# Substitutions in a minibinder against UPF0102 protein CO127_02330

The target is CO127_02330, a UPF0102 family protein from Ignavibacteria, and the sequence used may represent one domain of it. Its binding site combines a helical face with neighboring strands, loops and the C-terminal tail. All structures and binding outcomes described here were computed, and none was measured experimentally.

Target sequence: MDESTRMIGDEGENAAVDFLQKNGFEIIERNYRYGKIGEIDIVAKDLSDGYTVFIEVKSRKTTYYGLPEEAITKNKQRQMRRMGTLYLYDKCLDEILCRFDVITVLNEDKDNPVINHYKNVIQLY

Starting 84-residue minibinder: MKDEVELVINGMKGPKGNGRPYRMRLNKPLSELSKEELEELIEMLEEFPPNAQVLLVPKGGSEKDIKFYDVEEMIDILRKLLNQ

Computed backbone of the complex, before any changes:
């Protein structure tokens, strides 16, 4: 990630955290990493139903036509499932319910970020 | 050396779903399981969604030794072992 992309991502992640905290989520961990396998941007607890939520944050540079397709590509879904499973293993967590969400952040105006929260983007059959 | 098989089922609620992680620890490689053990493991895995994740974690191994499977992939592997 180059410097400009990293800076945009950090600002977007902060906006997502602020949004989550104001909307009934408790932040458990940010920027979880497991070696070179991968990372999870935000792990949070949805206080309304007790779910542990693995959240991918996507920062956007400009207004764009909705991007749920990019948020839920099959490859990305597979990576999210892998990282969620690895997190539960690594933290020795049992008896918890979890889901995967995506937050997109348009941070054209730092004082007024545009945030969209897409819940439960991975369906298990 | 032991293998650890971890199953994670995400987001399901209701009478037939439970969405909770399940851990199972084996004390031998999958290829050394008896036919009865293979059948029991397959039956258990069939209770989960086919795209739930299975982690195979060797005891004493490193991150490079962790293997990821969907439940349906793990069932296919076990059935091949069962039918040898």
């Amino acid at each position: 990630m180059d410097e400009s992309t990293r800076m945009i991502g950090d600002e977007g992640e902060n906006a997502a955290v602020d949004f989550l905290q104001k909307n009934g989520f408790e932040i458990i961990e940010r920027n979880y990493r497991y070696g070179k396998i991968g990372e999870i941007d935000i792990v949070a607890k949805d206080l309304s139903d007790g779910y542990t939520v693995f959240i991918e944050v996507k920062s956007r540079k400009t207004t764009y036509y909705g991007l749920p397709e990019e948020a839920i590509t099959k490859n990305k879904q597979r990576q999210m499932r892998r990282m969620g499973t690895l997190y539960l293993y690594d933290k020795c967590l049992d008896e918890i319910l979890c889901r995967f969400d995506v937050i997109t952040v348009l941070n054209e105006d730092k004082d007024n970020p545009v945030i969209n929260h897409y819940k439960n983007v991975i369906q298990l059959y | 050396m032991k293998d650890e098989v971890e199953l994670v089922i995400n987001g399901m609620k209701g009478p037939k779903g439970n969405g909770r992680p399940y851990r199972m620890r084996l004390n031998k490689p999958l290829s050394e399981l008896s036919k009865e053990e293979l059948e029991e493991l397959i039956e258990m895995l069939e209770e989960f969604p086919p795209n739930a994740q299975v982690l195979l974690v060797p005891k004493g191994g490193s991150e490079k030794d962790i293997k990821f499977y969907d439940v349906e992939e793990m069932i296919d592997i076990l059935r091949k072992l069962l039918n040898q």

In the starting model, the binder's strands lay across the target's helix, around Arg81, Thr85 and Tyr89. One binder loop met the target's tail, and another reached target Tyr34 through Ile37. Each candidate was made from the current lead, initially this design, and compared with it.

## A52Y and L55V

Binder Ala52, in a loop, only grazed target Leu124, while Leu55, on strand 3, packed against Thr85, Leu86 and Tyr89 of the target's helix. With tyrosine and valine in their places, predicted binding was weaker, and the pair was dropped.

The model found no reliable pose. Valine may have been too short to reach the helix, or tyrosine may have crowded the loop, but the two effects cannot be separated.

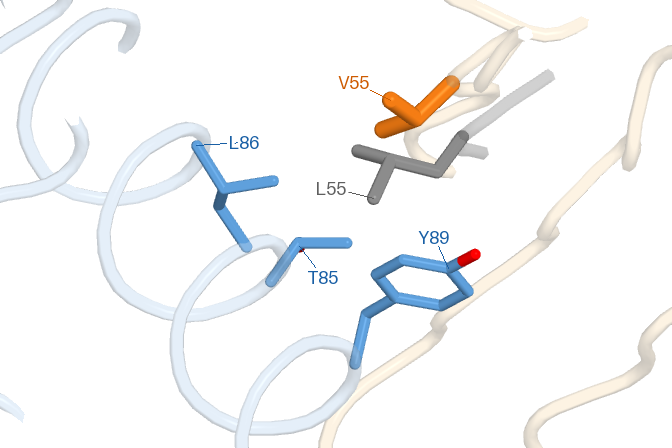
L55V beside target Thr85, Leu86 and Tyr89, with the old side chain gray, the new one orange and target residues blue. In every panel, a dashed line is a polar contact in that particular model; a bond that most other predictions lack is treated as absent in the text.

## L55Q

Here binder Leu55 alone changed, putting glutamine where it had met target Thr85, Leu86 and Tyr89. This was predicted to impair binding severely, so leucine stayed.

The binder could not be placed with confidence. A polar amide is probably a poor replacement on this largely nonpolar patch, since burying it costs hydrogen bonds to water.

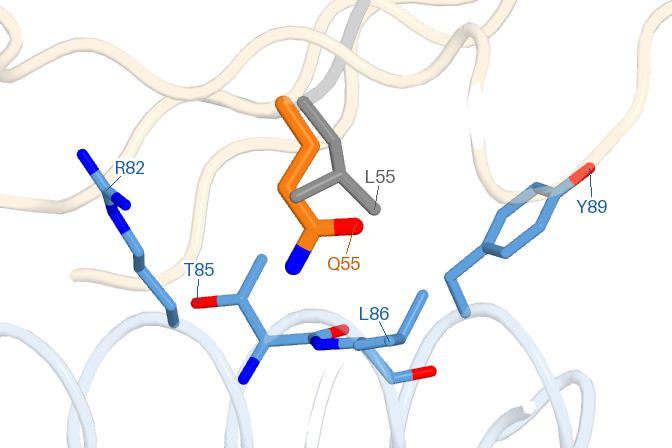
L55Q laid onto the earlier design's pose, near target Arg82, Thr85, Leu86 and Tyr89.

## Q53N

Binder Gln53, also on strand 3, rested against target Arg81, Arg82 and Thr85. Shortening it to asparagine left predicted binding about the same, and the current lead stood.

Asn53 kept those neighbors and added a hydrogen bond to Thr85. Either amide seems to suit this polar part of the helix.

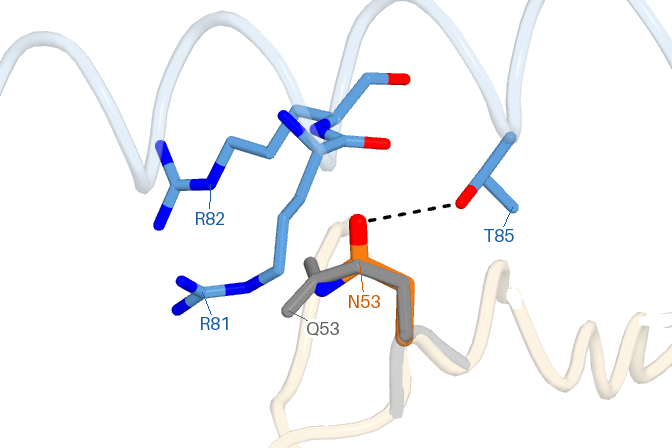
Q53N with target Arg81, Arg82 and Thr85.

## I9Y and V57F

Binder Ile9, on strand 1, had no persistent target contact, whereas Val57, on strand 3, touched target Tyr89. The candidate with aromatic rings at both positions was a poorer predicted binder and was set aside.

No dependable pose emerged. Phenylalanine may have crowded Tyr89, although Tyr9 could equally have disturbed the binder's own sheet.

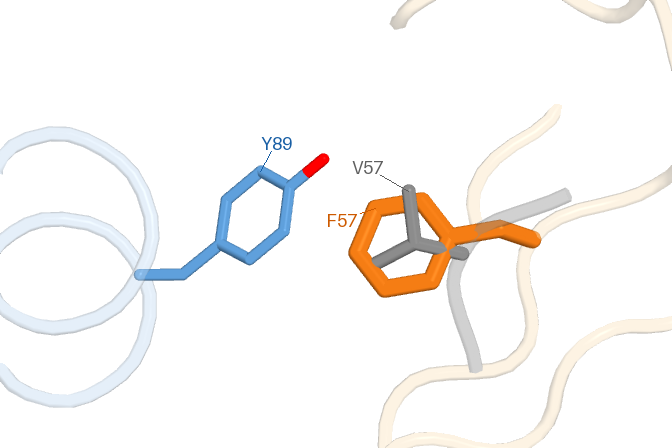
V57F next to target Tyr89.

## M12L

On strand 1, binder Met12 made only glancing contact with target Leu124. Leucine there made no appreciable difference to predicted affinity and was not adopted.

Leu12 had no lasting target contact, while binder Pro21 picked up target Asp94. Swapping nonpolar side chains at such a marginal position apparently mattered little.

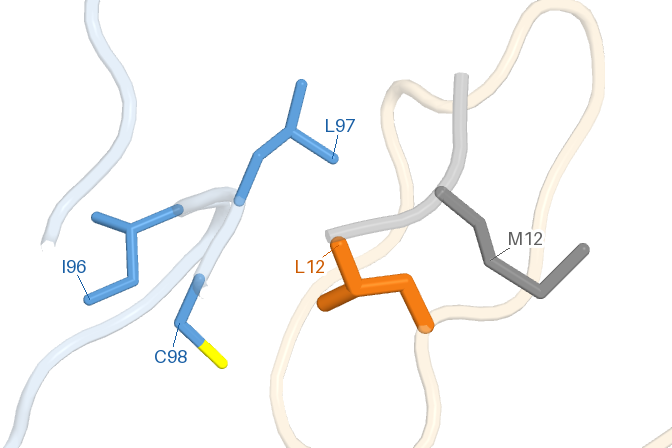
M12L, with the old binder laid onto the new pose, near target Ile96, Leu97 and Cys98.

## E63S

Binder Glu63, in a loop, lay against target Tyr34, Gly35 and Ile37 and hydrogen-bonded to the backbone of Lys36. With serine instead, the candidate was about as likely to bind, by the model, and the current lead was retained.

Ser63 touched only Tyr34. Elsewhere, binder Pro21 gained target Glu95 and binder Pro49 lost target Leu124. The glutamate's contacts were probably worth little, as is common at a solvent-exposed rim.

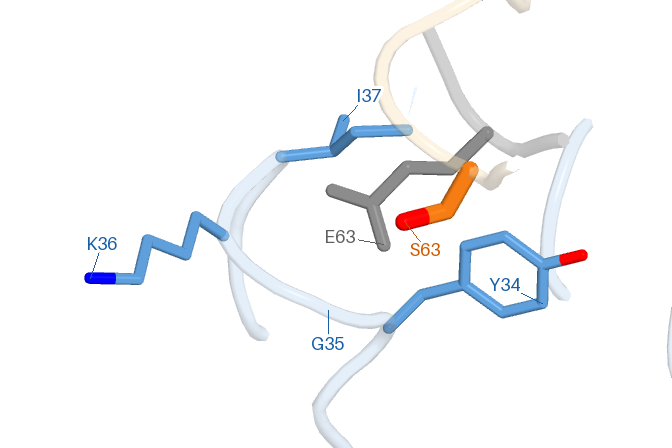
E63S alongside target Tyr34, Gly35, Lys36 and Ile37.

## G19M

Binder Gly19, on strand 2, scarcely reached target Ile96, Leu97 and Cys98. Replacing it with methionine was predicted to improve binding, and this candidate became the current lead.

Met19 packed against target Cys98, Phe100, Ile122 and Leu124, and its backbone hydrogen-bonded to that of Cys98. Binder Asn18 also gained a hydrogen bond to target Tyr51, and binder Pro21 met target Asp94. The long, flexible side chain probably covered a hydrophobic patch that glycine had left open, helping to seat the two strands together.

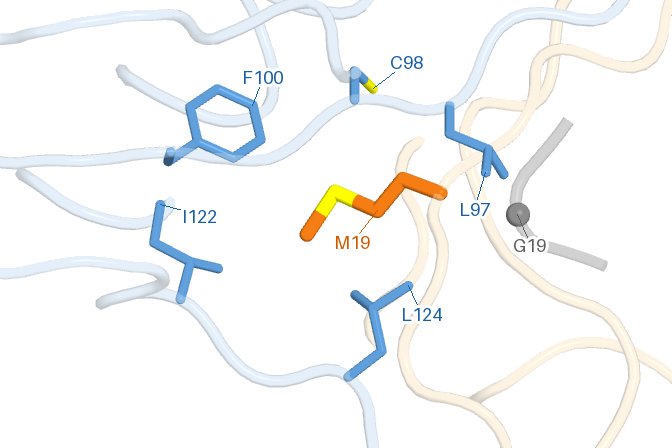
G19M among target Leu97, Cys98, Phe100, Ile122 and Leu124.

## N51D

Binder Asn51, in a loop, hydrogen-bonded through its backbone to target Arg81. It also bonded to the backbones of target Gln123 and Tyr125 and packed against Leu124 and Tyr125. Aspartate here was expected to reduce affinity and was not kept.

Asp51 formed a salt bridge with Arg81 but lost the tail contacts. Binder Asp70 lost its own bridge to Arg81, and binder Gln53 left target Thr85. Unlike asparagine's amide, a carboxylate cannot donate hydrogen bonds, which likely explains the release of the tail.

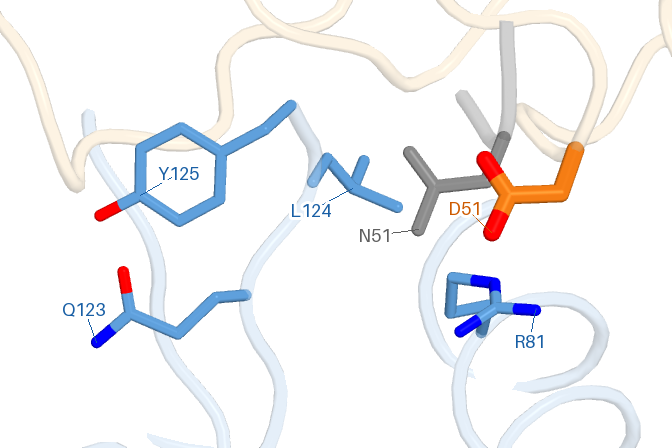
N51D with target Arg81, Gln123, Leu124 and Tyr125.

## N18S and V57A

Binder Asn18, on strand 2, hydrogen-bonded to target Tyr51 and touched Leu97, while binder Val57 leaned on target Tyr89. Both were shortened, to serine and alanine respectively. Predicted binding was much stronger, and both substitutions passed into the current lead.

Ser18 packed against Tyr51, and Ala57 still reached Tyr89. Binder Glu6 gained Tyr89, and binder Val8 gained target Thr85, while binder Arg23 shifted from packing on Tyr89 to target Cys92. Smaller side chains may have let the sheet settle more comfortably on the helix, but neither substitution can be credited alone.

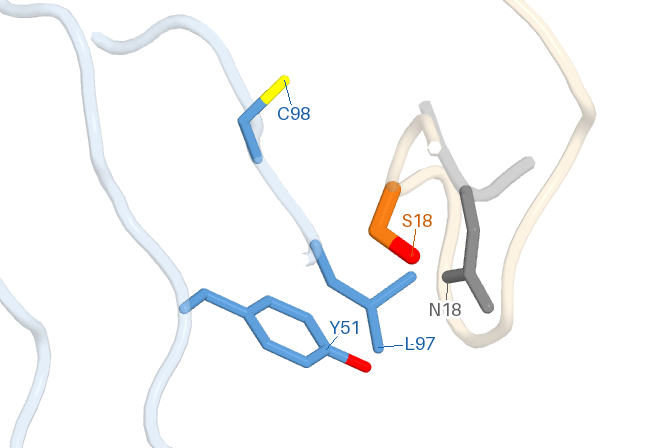
N18S near target Tyr51, Leu97 and Cys98.

## Y22K

Binder Tyr22 sat on strand 2 without any regular target contact. Changing it to lysine made the candidate less likely to bind, by the model, so tyrosine remained.

Lys22 made no steady contact either, yet the interface rearranged. Binder Met19 lost its backbone bond to target Cys98 and its packing on Phe100 and Ile122. Binder Met12 now met target Arg81 and Phe100, and binder Lys13 met target Tyr51. The tyrosine may have supported the strand from within the binder.

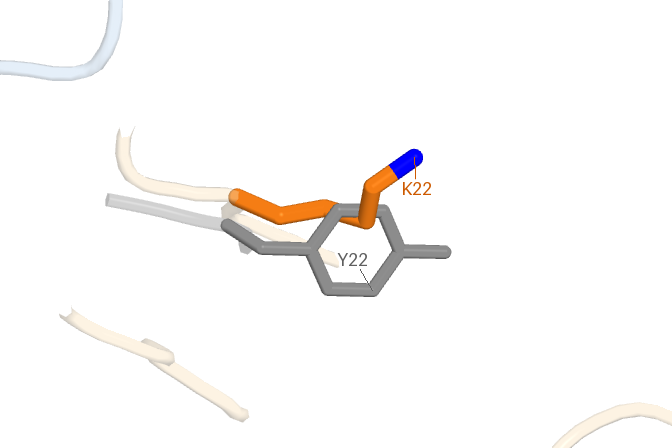
Y22K, with no target residue close enough to be drawn.

## G14V and N51Y

Binder Gly14, on strand 1, brushed target Leu97, and binder Asn51 linked target Arg81 to the tail. Introducing valine and tyrosine, respectively, was predicted to impair binding greatly. Neither was carried forward.

Val14 still only brushed Leu97, and Tyr51 of the binder kept just its backbone bond to Arg81. Binder Asn10 gained a hydrogen bond to target Thr85, but the binder's Met19, Pro49 and Asp70 lost target Ile122, Leu124 and Arg81, respectively. As with N51D, losing the amide's hold on the tail plausibly contributed, though valine may also have strained strand 1.

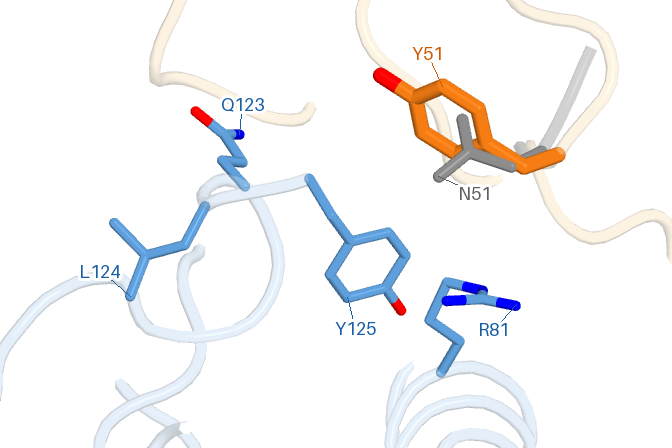
N51Y beside target Arg81, Gln123, Leu124 and Tyr125.

## L55W

Tryptophan replaced binder Leu55, which contacted target Thr85, Leu86 and Tyr89. The result was a far poorer predicted binder and was discarded.

The model could not settle on a pose. Hydrophobicity alone seems insufficient here, as the bulky indole probably did not fit between sheet and helix.

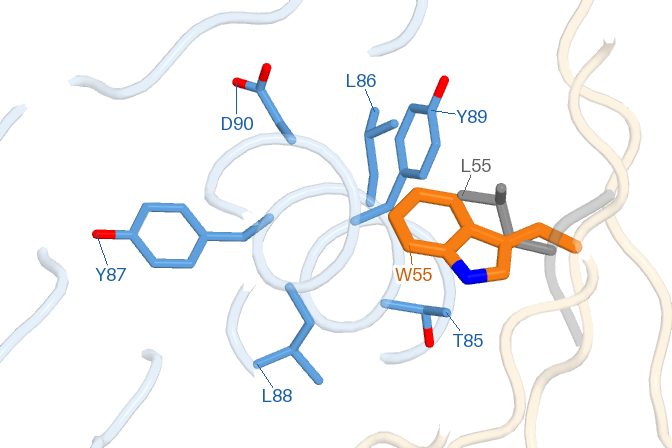
L55W laid onto the earlier design's pose, against target residues Thr85 through Asp90.

## R23K and L55F

Binder Arg23, on strand 2, hydrogen-bonded to the backbones of target Leu88 and Leu93, packed against Cys92 and Asp94, and formed a salt bridge with Asp94. It became lysine, while binder Leu55, on the target's Thr85, Leu86 and Tyr89, became phenylalanine. The pair was expected to reduce affinity sharply, and the current lead held.

Lys23 merely touched Asp94, whereas Phe55 retained leucine's neighbors. Binder Asn10 traded packing on target Leu88 for a hydrogen bond to Thr85, and the binder's Met19 and Gln53 lost target Ile122 and Thr85, respectively. Lysine kept the charge but lacked arginine's branched set of donors. That difference, the larger ring, or both could be responsible.

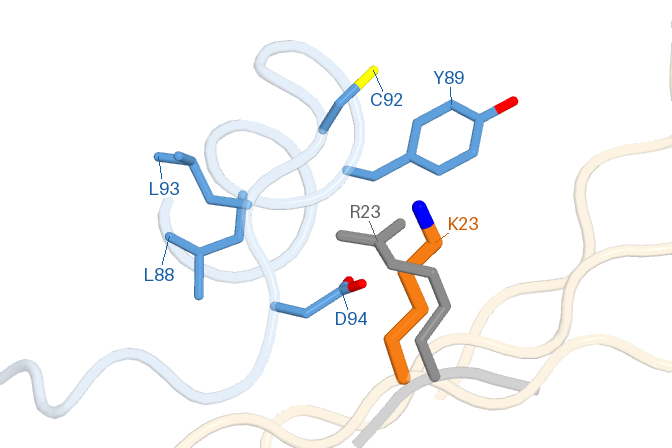
R23K with target Leu88, Tyr89, Cys92, Leu93 and Asp94.

## R23N

Binder Arg23 was next changed alone, from the residue that bridged target Asp94 and bonded to the Leu88 and Leu93 backbones to asparagine. Predicted binding was weaker, so arginine stayed.

Asn23 hardly reached Leu93 and Asp94. A short, neutral side chain apparently could replace neither arginine's reach nor its charge.

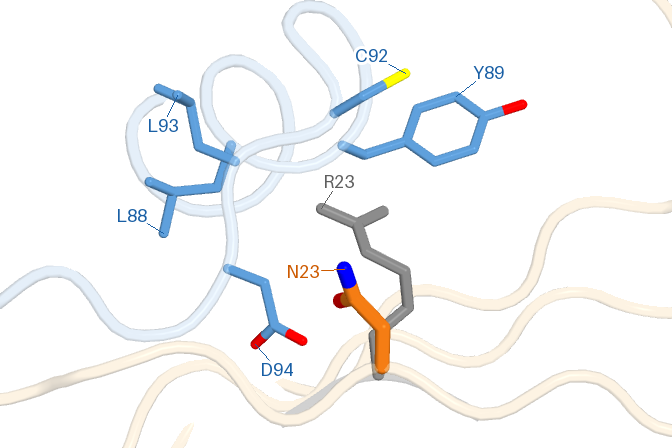
R23N near target Leu88, Tyr89, Cys92, Leu93 and Asp94.

## M19E

Binder Met19 paired its backbone with target Cys98 and packed against Phe100, Ile122 and Leu124. By the model, glutamate here made the candidate less likely to bind, and methionine was retained.

Glu19 lost those contacts and hydrogen-bonded to target Tyr51 instead, while binder Arg20 moved from target Leu97 to Glu95. The charged group probably avoided the hydrophobic patch, disrupting the strand pairing too.

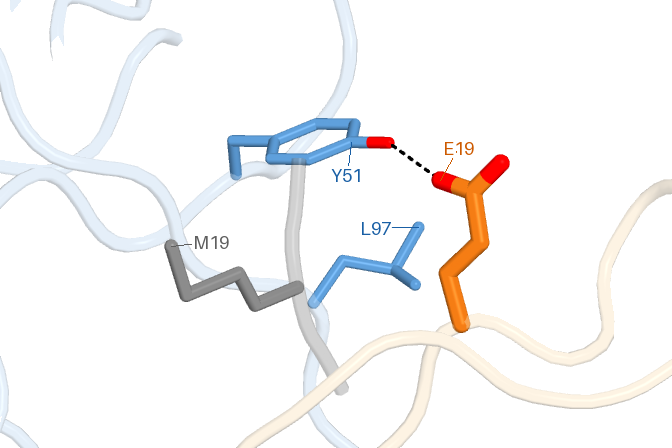
M19E, with the old binder laid onto the new pose, near target Tyr51 and Leu97.

## Q53I and F68W

Binder Gln53 lay against target Arg81, Arg82 and Thr85, and binder Phe68, on strand 4, against target Ile37, Arg82 and Leu86. With isoleucine and tryptophan in their places, predicted binding was far weaker. Both were dropped.

Ile53 kept the same neighbors, but Trp68 lost Ile37. Binder Val8 left target Thr85, and binder Asp70 lost its salt bridge to target Arg81, which binder Met19 now touched. The larger ring may have displaced the sheet, or isoleucine may have suited the arginines poorly.

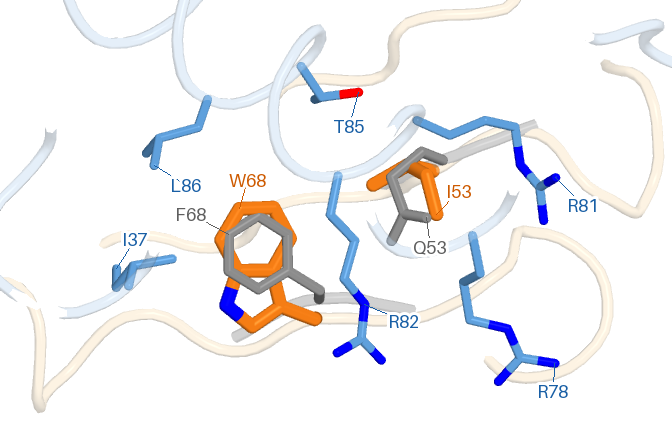
Q53I and F68W with target Ile37, Arg78, Arg81, Arg82, Thr85 and Leu86.

## F68Y

This substitution added only a hydroxyl to binder Phe68, the ring resting on target Ile37, Arg82 and Leu86. It was predicted to impair binding substantially and was not adopted.

Tyr68 kept Arg82 but lost both aliphatic partners. The snug, nonpolar space probably offered the hydroxyl neither room nor a hydrogen-bond partner.

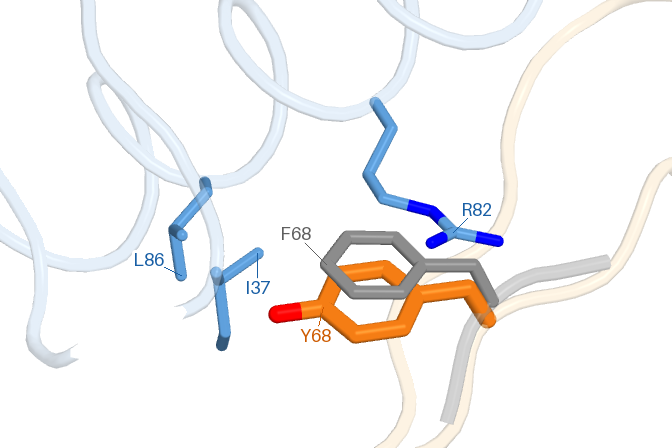
F68Y beside target Ile37, Arg82 and Leu86.

## K13A and R20Y

Binder Lys13, on strand 1, touched target Leu124, and binder Arg20, on strand 2, touched target Leu97. Alanine and tyrosine at these respective positions gave a poorer predicted binder, leaving the current lead in place.

Ala13 had no lasting contact, while Tyr20 met target Glu95 as well as Leu97. Lost packing or lost positive charge might have mattered, but the contacts do not settle the cause.

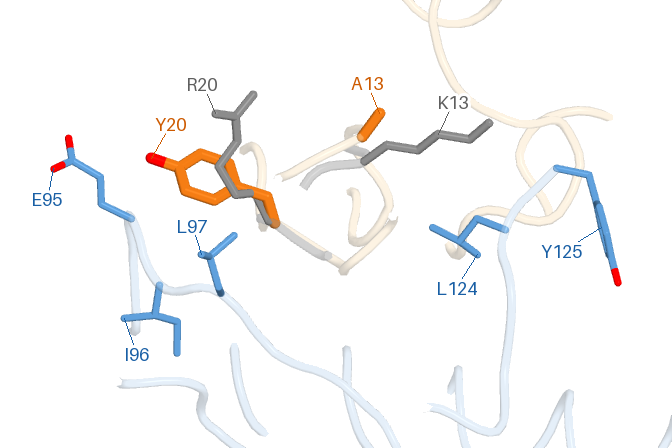
R20Y and K13A with target Glu95, Ile96, Leu97, Leu124 and Tyr125.

## N10L

Binder Asn10, on strand 1, lay against target Thr85 and Leu88. Leucine here was expected to enhance affinity, and the candidate became the current lead.

Leu10 kept both neighbors and reached target Cys98 and Phe100, although binder Arg23 stopped packing on target Cys92. Replacing an amide with a similarly sized hydrocarbon likely extended the hydrophobic cluster around binder Met19.

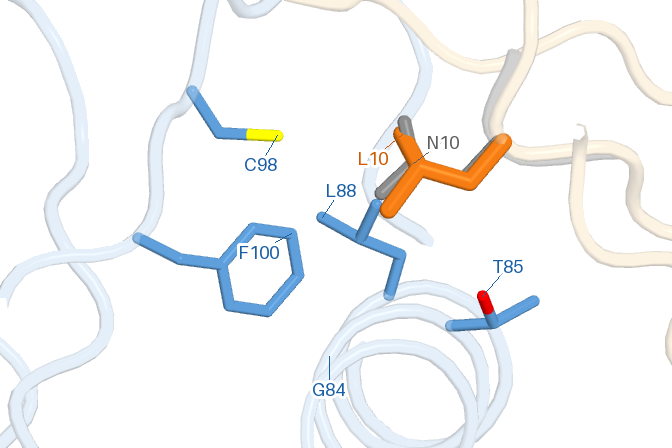
N10L among target Gly84, Thr85, Leu88, Cys98 and Phe100.

## The final design

The best design overall carried N10L, N18S, G19M and V57A. Its interface was modelled with confidence, and its predicted binding was much stronger than that of the starting design.

Final sequence: MKDEVELVILGMKGPKGSMRPYRMRLNKPLSELSKEELEELIEMLEEFPPNAQVLLAPKGGSEKDIKFYDVEEMIDILRKLLNQ

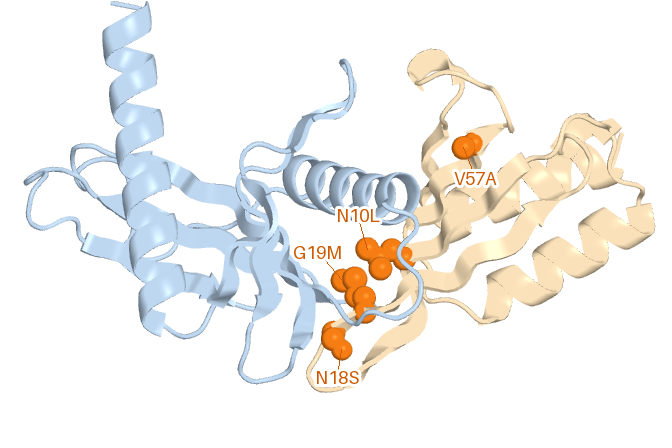
The final complex, with the target pale blue, the binder pale orange and the side chains that differ from the start as orange spheres.

## What this target wants from a binder

The predictions favor nonpolar side chains over the target's Leu88, Cys98, Phe100, Ile122 and Leu124, supplied by binder Leu10 and Met19, with backbone pairing to Cys98. Along the target's helix, they favor a close fit: binder Leu55 against Thr85, Leu86 and Tyr89, and binder Phe68 against Ile37, Arg82 and Leu86. Small residues at binder positions 18 and 57 were favored as a pair.

The preferred polar groups were those able to bond to the target's backbone. Binder Arg23 did so at the end of the helix while bridging target Asp94, and binder Asn51 did so at the tail. Binder positions 12, 53 and 63 tolerated the single substitutions tried.

The predictions argue against negative charge at binder positions 19 and 51, polar or very bulky residues at 55, a hydroxyl on the ring at 68, and a short, neutral residue at 23. They also favor keeping binder Tyr22, which appeared to support the interface without steadily touching the target.